# Fitting a minibinder to the helical face of a hemerythrin-like protein

A helical surface that mixes greasy and charged side chains poses a chemical problem: a binder must cover the hydrophobic patches without stranding the polar groups beside them. The target here, a hemerythrin-like domain-containing protein from Candidatus Muproteobacteria, presented such a surface to a 64-residue minibinder. All structures and binding outcomes below were computed rather than measured.

Target sequence: MAKSGNFRKHHQDLQELAGQIMQRLNPTQLKIDSGMLRELHNLLAMLTGKLSVHLSIEDMVLYPRLLRDSDRHVKDVAQKYHDEVGGLAKVYEQYHQKWSIPEAIRANPEQFSAETKRLFEALEKRIAREETELYPLYDRLPGGRGGQPMQSAA

Starting binder: MDIEEFLEFLSKRLRNPASKRLFFRNLREYADENGDDFTDEEREFFRQAFKIVEKFLREDEDDV

Predicted complex (target, then binder):
């Protein structure tokens, strides 16, 4: 498995969860179907857990390894994506605080649906960019064990 | 992120038991699959993180 294999699997899990949540965004049903609202609450809790661990591991492993690389281009791309993910994490935190209680969703189901669609659109764009630009650079890194001396480019 | 930032993150963002359990499960899965490739710093961070998470989960069970 490529070095980024776990991160790509995390992306697939997040996309599957997003799809399940997207199936439950009908505002009329959110007002009257307590079972759907309860299931949605569980799916949002799962999203929080999986997104949080994914971002934590990237912050602990992926970004430090890329930022230590001797190649300026690798460092620049890593810094760019690291700065941008802070913005997404902040947007998600505000979303989570607003919608973590089912009563908030029931009270404003149209707003919940619109904000959820916007969040998942942003997440999908981020995933695509990471898989095309960031993760290939991570996959090319030498192993992380014991820290091999970095060779100067000749 | 250092271990103290990790603790604060867990206590503030992962209040729901399902969120905590999935976080721990995926963190352990990653460490199990990649542990041989960890740097010394990474290995120490994950070791400390697992001690914290295990204590955190045990406290939730005791509150039942």
């Amino acid at each position: 498995m490529a070095k980024s294999g776990n991160f790509r699997k995390h992306h697939q899990d997040l996309q599957e969860l997003a799809g399940q949540i997207m199936q439950r965004l009908n505002p009329t049903q959110l007002k009257i179907d307590s079972g759907m609202l309860r299931e949605l609450h569980n799916l949002l809790a799962m999203l929080t857990g999986k997104l949080s661990v994914h971002l934590s591991i990237e912050d602990m492993v992926l970004y430090p390894r890329l930022l230590r690389d001797s190649d300026r281009h690798v460092k620049d791309v890593a810094q760019k994506y690291h700065d941008e993910v802070g913005g997404l994490a902040k947007v998600y935190e505000q979303y989570h605080q607003k919608w973590s209680i089912p009563e908030a969703i029931r009270a404003n189901p149209e707003q919940f649906s619109a904000e959820t669609k916007r969040l998942f659109e942003a997440l999908e764009k981020r995933i695509a960019r990471e898989e095309t630009e960031l993760y290939p650079l991570y996959d090319r890194l030498p192993g992380g064990r014991g820290g091999q001396p970095m060779q100067s480019a000749a | 992120m250092d271990i103290e930032e990790f603790l604060e993150f867990l206590s503030k963002r992962l209040r729901n038991p399902a969120s905590k359990r999935l976080f721990f499960r995926n963190l352990r899965e990653y460490a199990d699959e990649n542990g041989d490739d960890f740097t010394d710093e990474e290995r120490e961070f994950f070791r400390q993180a697992f001690k914290i998470v295990e204590k955190f989960l045990r406290e939730d069970e005791d509150d039942v």

Each candidate carried substitutions in the binder and was compared with the baseline, the best design up to that point.

## The first two helices and the adjoining loop

The first candidate was F9I+L27F+F38H. Binder Phe9, in helix 1, lay against target Ser52; Leu27, in helix 2, met target Val53 and Ile57; and the loop residue Phe38 grazed target Arg65 and Gly144. The modelled interface deteriorated sharply, leaving no reliable pose. A ring at position 27 may have crowded the hydrophobic patch.

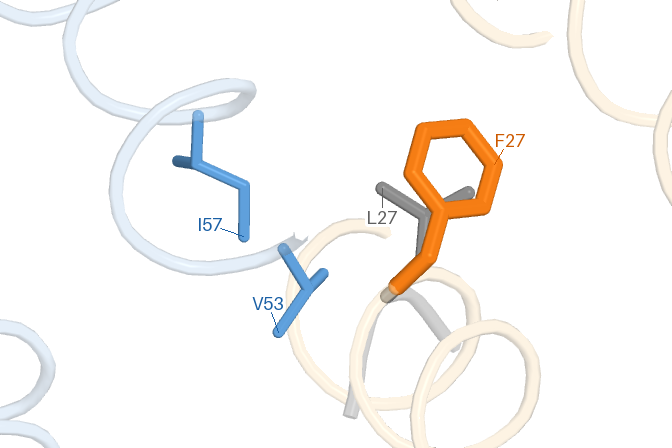
L27F laid onto the earlier pose near target Val53 and Ile57, with the old side chain gray, the new one orange and target residues blue. In every panel, a dashed line is a polar contact in that particular model; the description keeps to bonds found in a majority of the models.

In L14F+T39P, binder Leu14 had rested on target Thr48, while Thr39, in the loop, brushed target Arg65. A large deterioration followed, and the binder shifted. Phe14 only skimmed target Ser52, and Pro39 met target Lys3. Either the larger ring or proline's restricted backbone could have upset the fit.

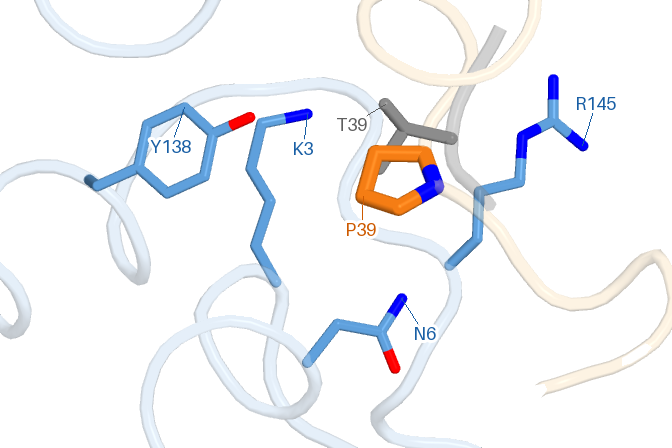
T39P near target Lys3, Asn6 and Arg145, with the old binder laid onto the new pose.

R13M+F56Y replaced binder Arg13, which formed a salt bridge with target Glu93, and Phe56, a helix 3 residue without steady target contact. The modelled interface deteriorated severely, and no placement was convincing. Methionine retains length but lacks charge, so the missing bridge was a plausible cause.

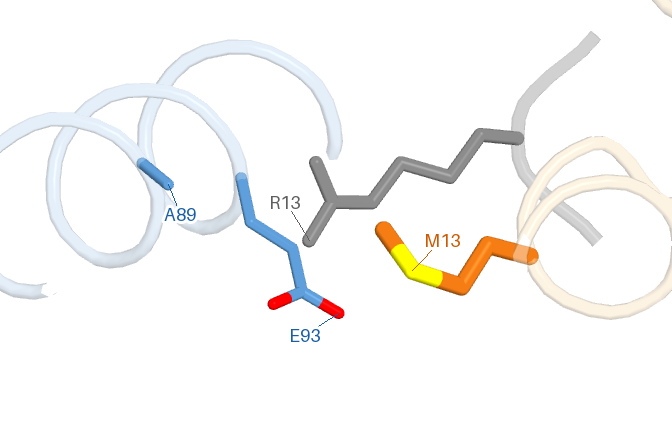
R13M beside target Ala89 and Glu93.

L14R+E33Q+D37E changed binder Leu14 on target Thr48, Glu33, which hydrogen-bonded to target Asn6, and Asp37, which paired with target Lys3 and Arg65. Again the deterioration was large. In a shifted pose, Arg14 found no steady partner, Gln33 grazed target Lys50, and Glu37 traded its salt bridges for contacts with target Met1, Asn6 and Arg145. Even a charge-preserving substitution may misplace a carboxylate.

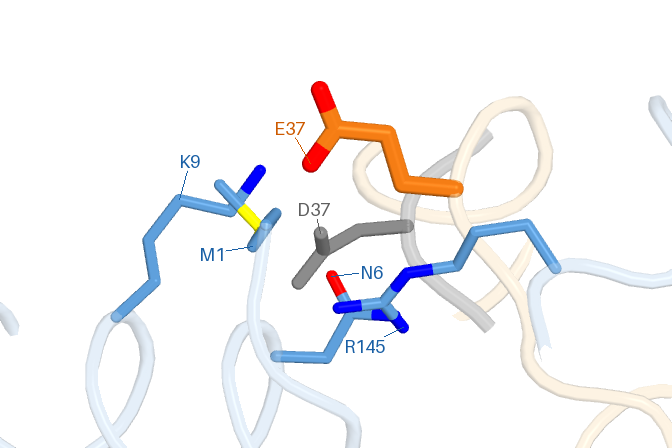
D37E near target Met1, Asn6 and Arg145, with the old binder laid onto the new pose.

## The central face and its borders

F23Y+Y30E+E42L involved binder Phe23, over target Ser52, Val53 and Ser56; Tyr30, against target Asn6, Phe7 and Ile57; and Glu42, which touched target Val61 and paired with Arg65. The modelled interface deteriorated, and the pose changed. Tyr23 added a hydrogen bond to target Ser56, Glu30 bonded to target His10, and Leu42 met target Asn6 and Val61. Losing the ring at 30 and the charge at 42 may have outweighed the new bonds.

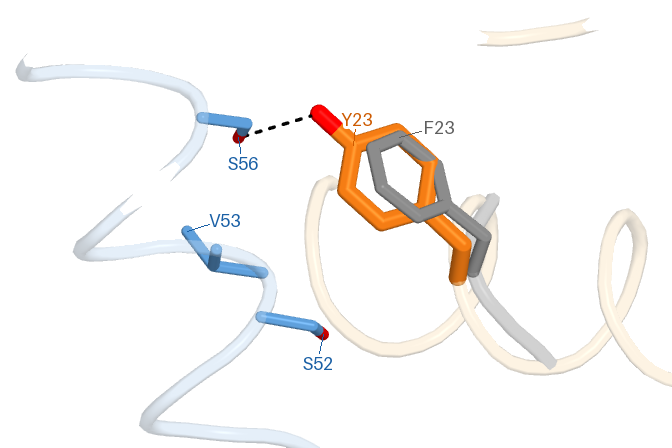
F23Y near target Ser52, Val53 and Ser56, with the old binder laid onto the new pose.

F9L+E33D altered binder Phe9 on target Ser52 and Glu33, the partner of target Asn6. The modelled interface improved, making this the baseline. Leu9 still met Ser52, while Asp33 kept the hydrogen bond and also nestled against Asn6. The shorter acid may have held that bond with less flexibility, although neither substitution was tested alone.

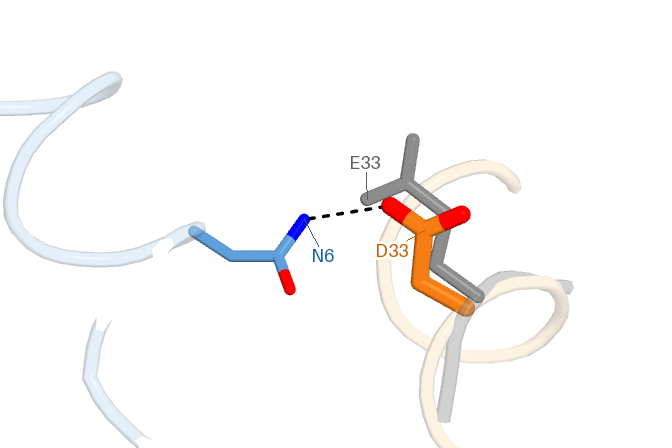
E33D beside target Asn6.

Next came L22V+F23Y+F45E. Binder Leu22 had touched target Met46 and Lys50, Phe23 covered target Ser52, Val53 and Ser56, and Phe45 rested on target Met60. The modelled interface improved, and all three substitutions were carried forward.

Val22 added contact with target Gly49, Tyr23 hydrogen-bonded to target Ser56, and Glu45 still lay against Met60. Binder Arg13 gained contacts with target Thr48 and Tyr92 and a backbone hydrogen bond with His96, while the binder's N-terminus let go. Tyrosine plausibly suited this spot because its ring covered the valine while its hydroxyl reached a serine. However, it had also appeared in a candidate that deteriorated, and could not take sole credit.

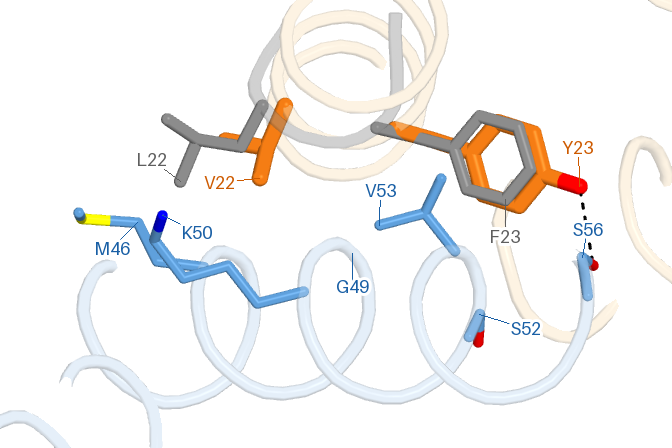
F23Y and L22V against target Met46, Gly49, Lys50, Ser52, Val53 and Ser56.

## The edge around target Glu93 and Ala45

R13Y+D33N+G35W replaced binder Arg13, with its Glu93 bridge and neighboring contacts; Asp33, bonded to target Asn6 and Arg145; and Gly35, which had no steady partner. The modelled interface deteriorated. Tyr13 lay against target Thr48, Tyr92, Glu93 and His96, Asn33 merely brushed Asn6, and Trp35 contributed no lasting contact. Packing apparently did not compensate for the lost polar bonds.

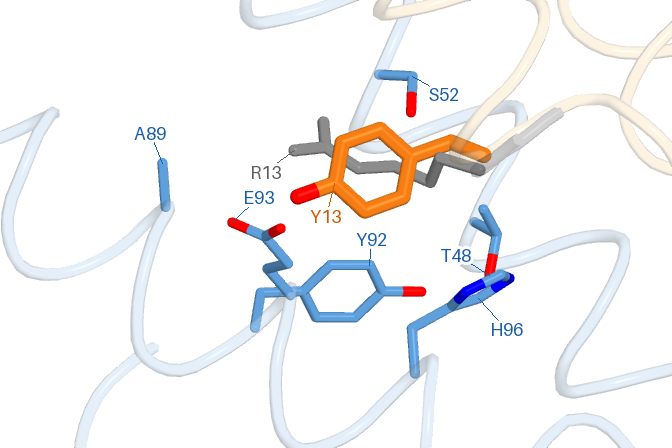
R13Y among target Thr48, Tyr92, Glu93 and His96.

R13Y+S19A+R25E changed the same arginine, along with binder Ser19, which hydrogen-bonded to the backbone of target Ala45, and Arg25, which did not engage the target. This too brought deterioration. Tyr13 touched Glu93 without a salt bridge, Ala19 simply rested on Ala45, and Glu25 remained unengaged. Either missing bond could have mattered.

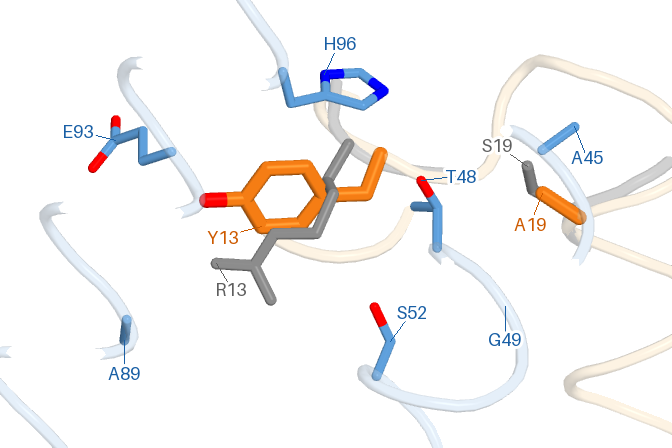
R13Y and S19A near target Ala45, Thr48, Glu93 and His96.

R13Y+D33N revisited the binder's links to target Glu93, Asn6 and Arg145, this time retaining Gly35. The modelled interface deteriorated greatly. Tyr13 only grazed target Ala89 and Glu93, Asn33 lost steady contact, and binder Leu14 left target Thr48 and Ser52. The contacts did not explain why the version with Trp35 had suffered less.

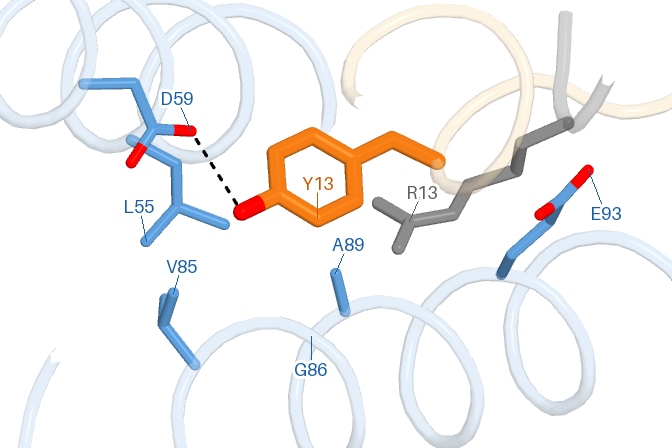
R13Y near target Ala89 and Glu93, with the old binder laid onto the new pose.

R13Y+S19A+F38L combined the substitutions facing target Glu93 and Ala45 with one at binder Phe38, which lightly touched target Arg65. The result was a deterioration. Tyr13 met target Tyr92, Glu93 and His96, Ala19 sat on Ala45, and Leu38 remained marginal. Once more, a neutral ring seemed a poor replacement for a charge partner.

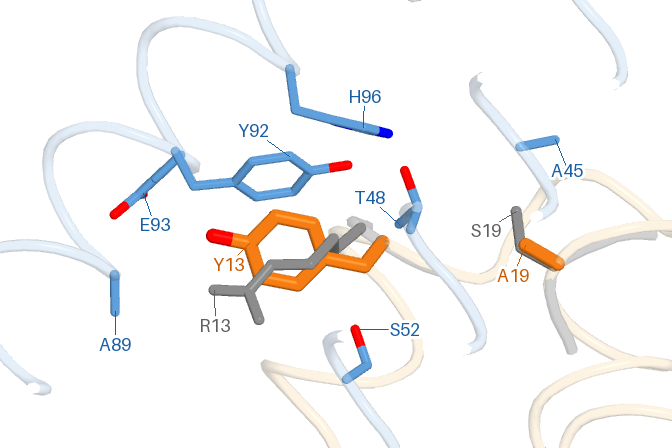
R13Y and S19A near target Ala45, Tyr92, Glu93 and His96.

In N16A+F24Y, the binder's loop residue Asn16 had skimmed target His41 and Ala45, while Phe24 had no steady target contact. The modelled interface deteriorated. Ala16 still brushed Ala45, Tyr24 stayed uninvolved, and binder Leu14 lost target Ser52. These small changes offered no clear explanation.

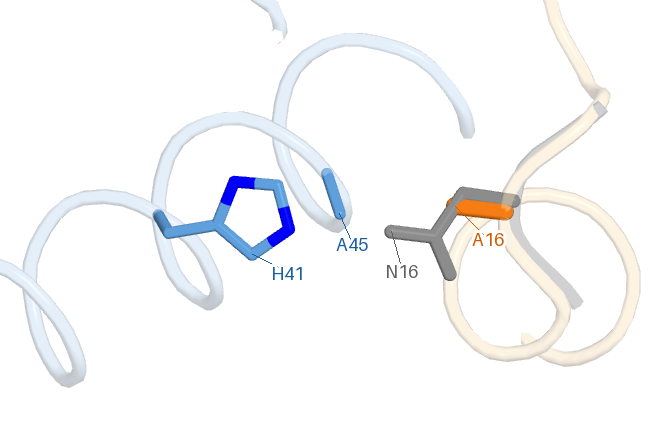
N16A near target His41 and Ala45.

## The contact face and the helices behind it

L7R+R13Y+F50L replaced the bridging Arg13 together with binder Leu7 and Phe50, neither in steady contact with the target. The modelled interface deteriorated drastically, with no dependable pose. Besides removing the bridge, the substitutions may have disturbed packing within the binder.

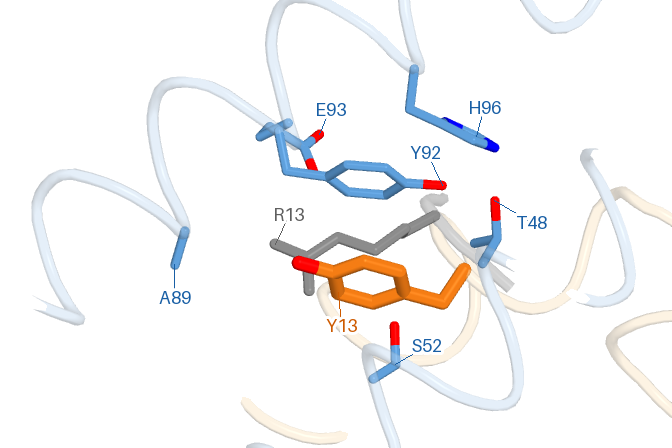
R13Y laid onto the earlier pose near target Tyr92, Glu93 and His96.

M1Q+Y23I+E42V changed the binder's now unengaged Met1, Tyr23 over target Ser52, Val53 and Ser56, and Glu42, paired with target Arg65. The deterioration was severe, and the binder could not be placed with confidence. Isoleucine offers neither ring nor hydroxyl, and valine cannot form a salt bridge, so two anchors were probably compromised together.

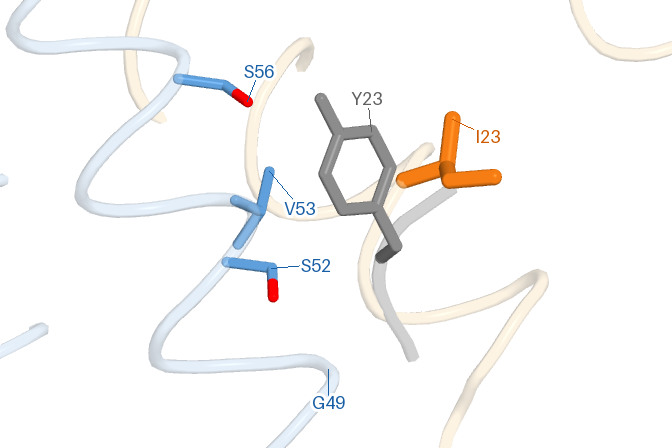
Y23I laid onto the earlier pose near target Ser52, Val53 and Ser56.

R13Y+L57I paired replacement of the Glu93 partner with a change at binder Leu57, which lacked steady target contact. The modelled interface deteriorated sharply, and its geometry became uncertain. Every Tyr13 candidate had lost ground, implicating that substitution, although it never appeared alone.

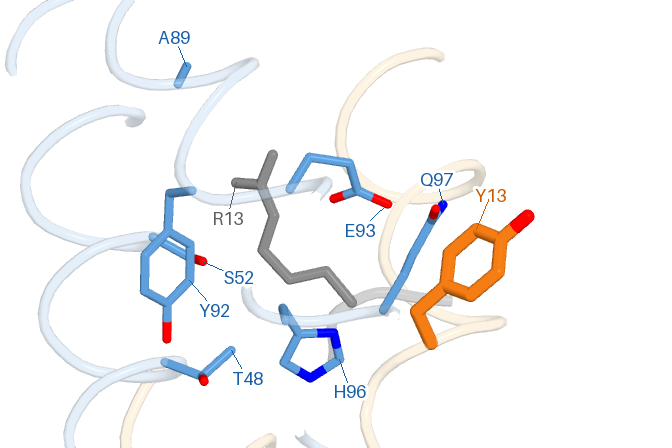
R13Y laid onto the earlier pose near target Thr48, Tyr92, Glu93 and His96.

## Helix 3 and the polar contacts of helices 1 and 2

E42D+E45Y altered binder Glu42, bridged to target Arg65, and Glu45, on target Met60. The modelled interface deteriorated. Asp42 and Tyr45 preserved those contacts, but binder Phe46 lost target Ile57 and Val61. The shorter acid or the bulkier ring may have displaced helix 3.

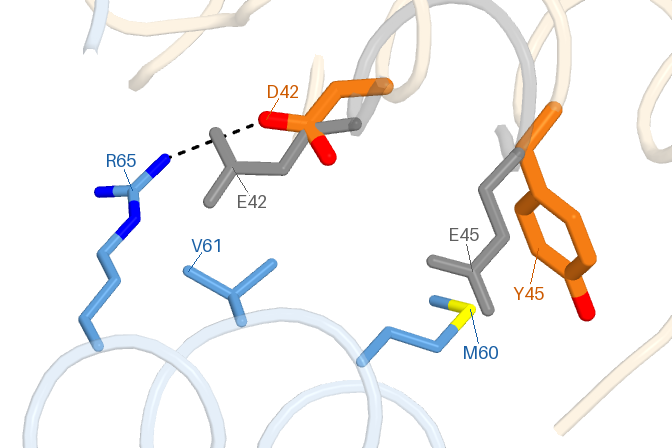
E42D and E45Y near target Met60, Val61 and Arg65.

S19A+N26S changed binder Ser19, bonded to the backbone of target Ala45, and Asn26, which hydrogen-bonded to target Lys50 and touched Val53. The modelled interface was essentially unchanged, so the baseline stood. Ala19 rested on Ala45, and Ser26 reproduced both interactions of the asparagine. The hydroxyl at 19 therefore seemed dispensable, pointing further to Tyr13 in the earlier combinations.

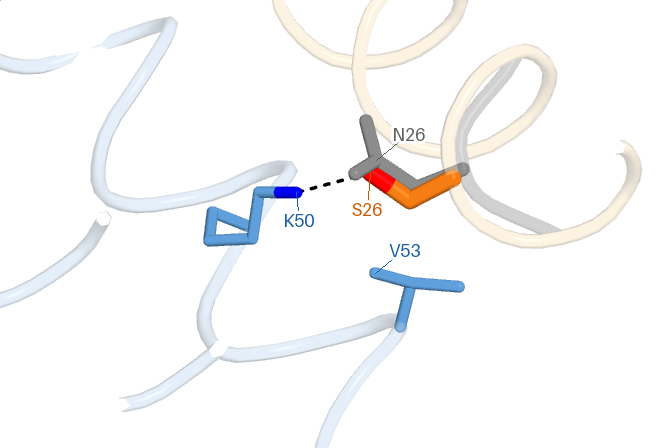
N26S beside target Lys50 and Val53.

R13N+S19T+A49G replaced binder Arg13 at target Glu93, Ser19 at target Ala45, and Ala49, which grazed target Met60. The modelled interface deteriorated greatly. Asn13 bonded to target His96 but lost Glu93, Thr19 kept the Ala45 bond, and Gly49 made no steady contact. Binder Leu14 and Glu45 also lost their packing. The missing charge probably contributed, and glycine may have loosened helix 3.

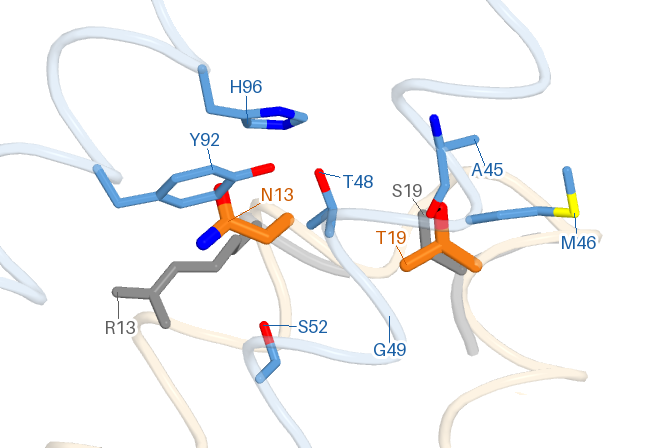
R13N and S19T near target Ala45, Thr48, Tyr92 and His96.

## What the target asks of a binder

The best design carried F9L+L22V+F23Y+E33D+F45E, and its confidently modelled interface was greatly improved over the start.

Final binder: MDIEEFLELLSKRLRNPASKRVYFRNLREYADDNGDDFTDEEREEFRQAFKIVEKFLREDEDDV

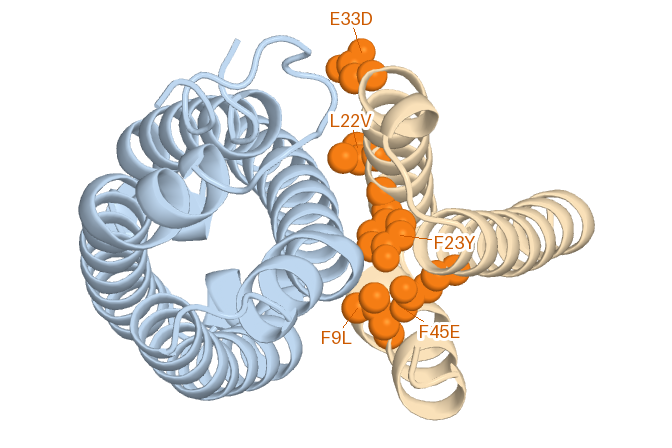
The final complex, with the target pale blue, the binder pale orange and side chains differing from the start shown as orange spheres.

The predictions favored a hydrophobic center: binder Val22 near target Met46 and Gly49, Tyr23 covering target Val53 and bonding to Ser56, and Leu27, Tyr30 and Phe46 around target Ile57. At the edges they favored Leu14 on target Thr48, Arg13 opposite target Glu93, Asp33 at target Asn6, and Glu42 opposite target Arg65. Small side chains sufficed at binder positions 19 and 26, and position 45 did not need a ring.

Because substitutions came in groups, individual effects remained inferences. The predictions argued most consistently against neutral residues at binder position 13, and also against removing the acid at 33 or 42, replacing Leu14, or giving up the rings at 23 and 30.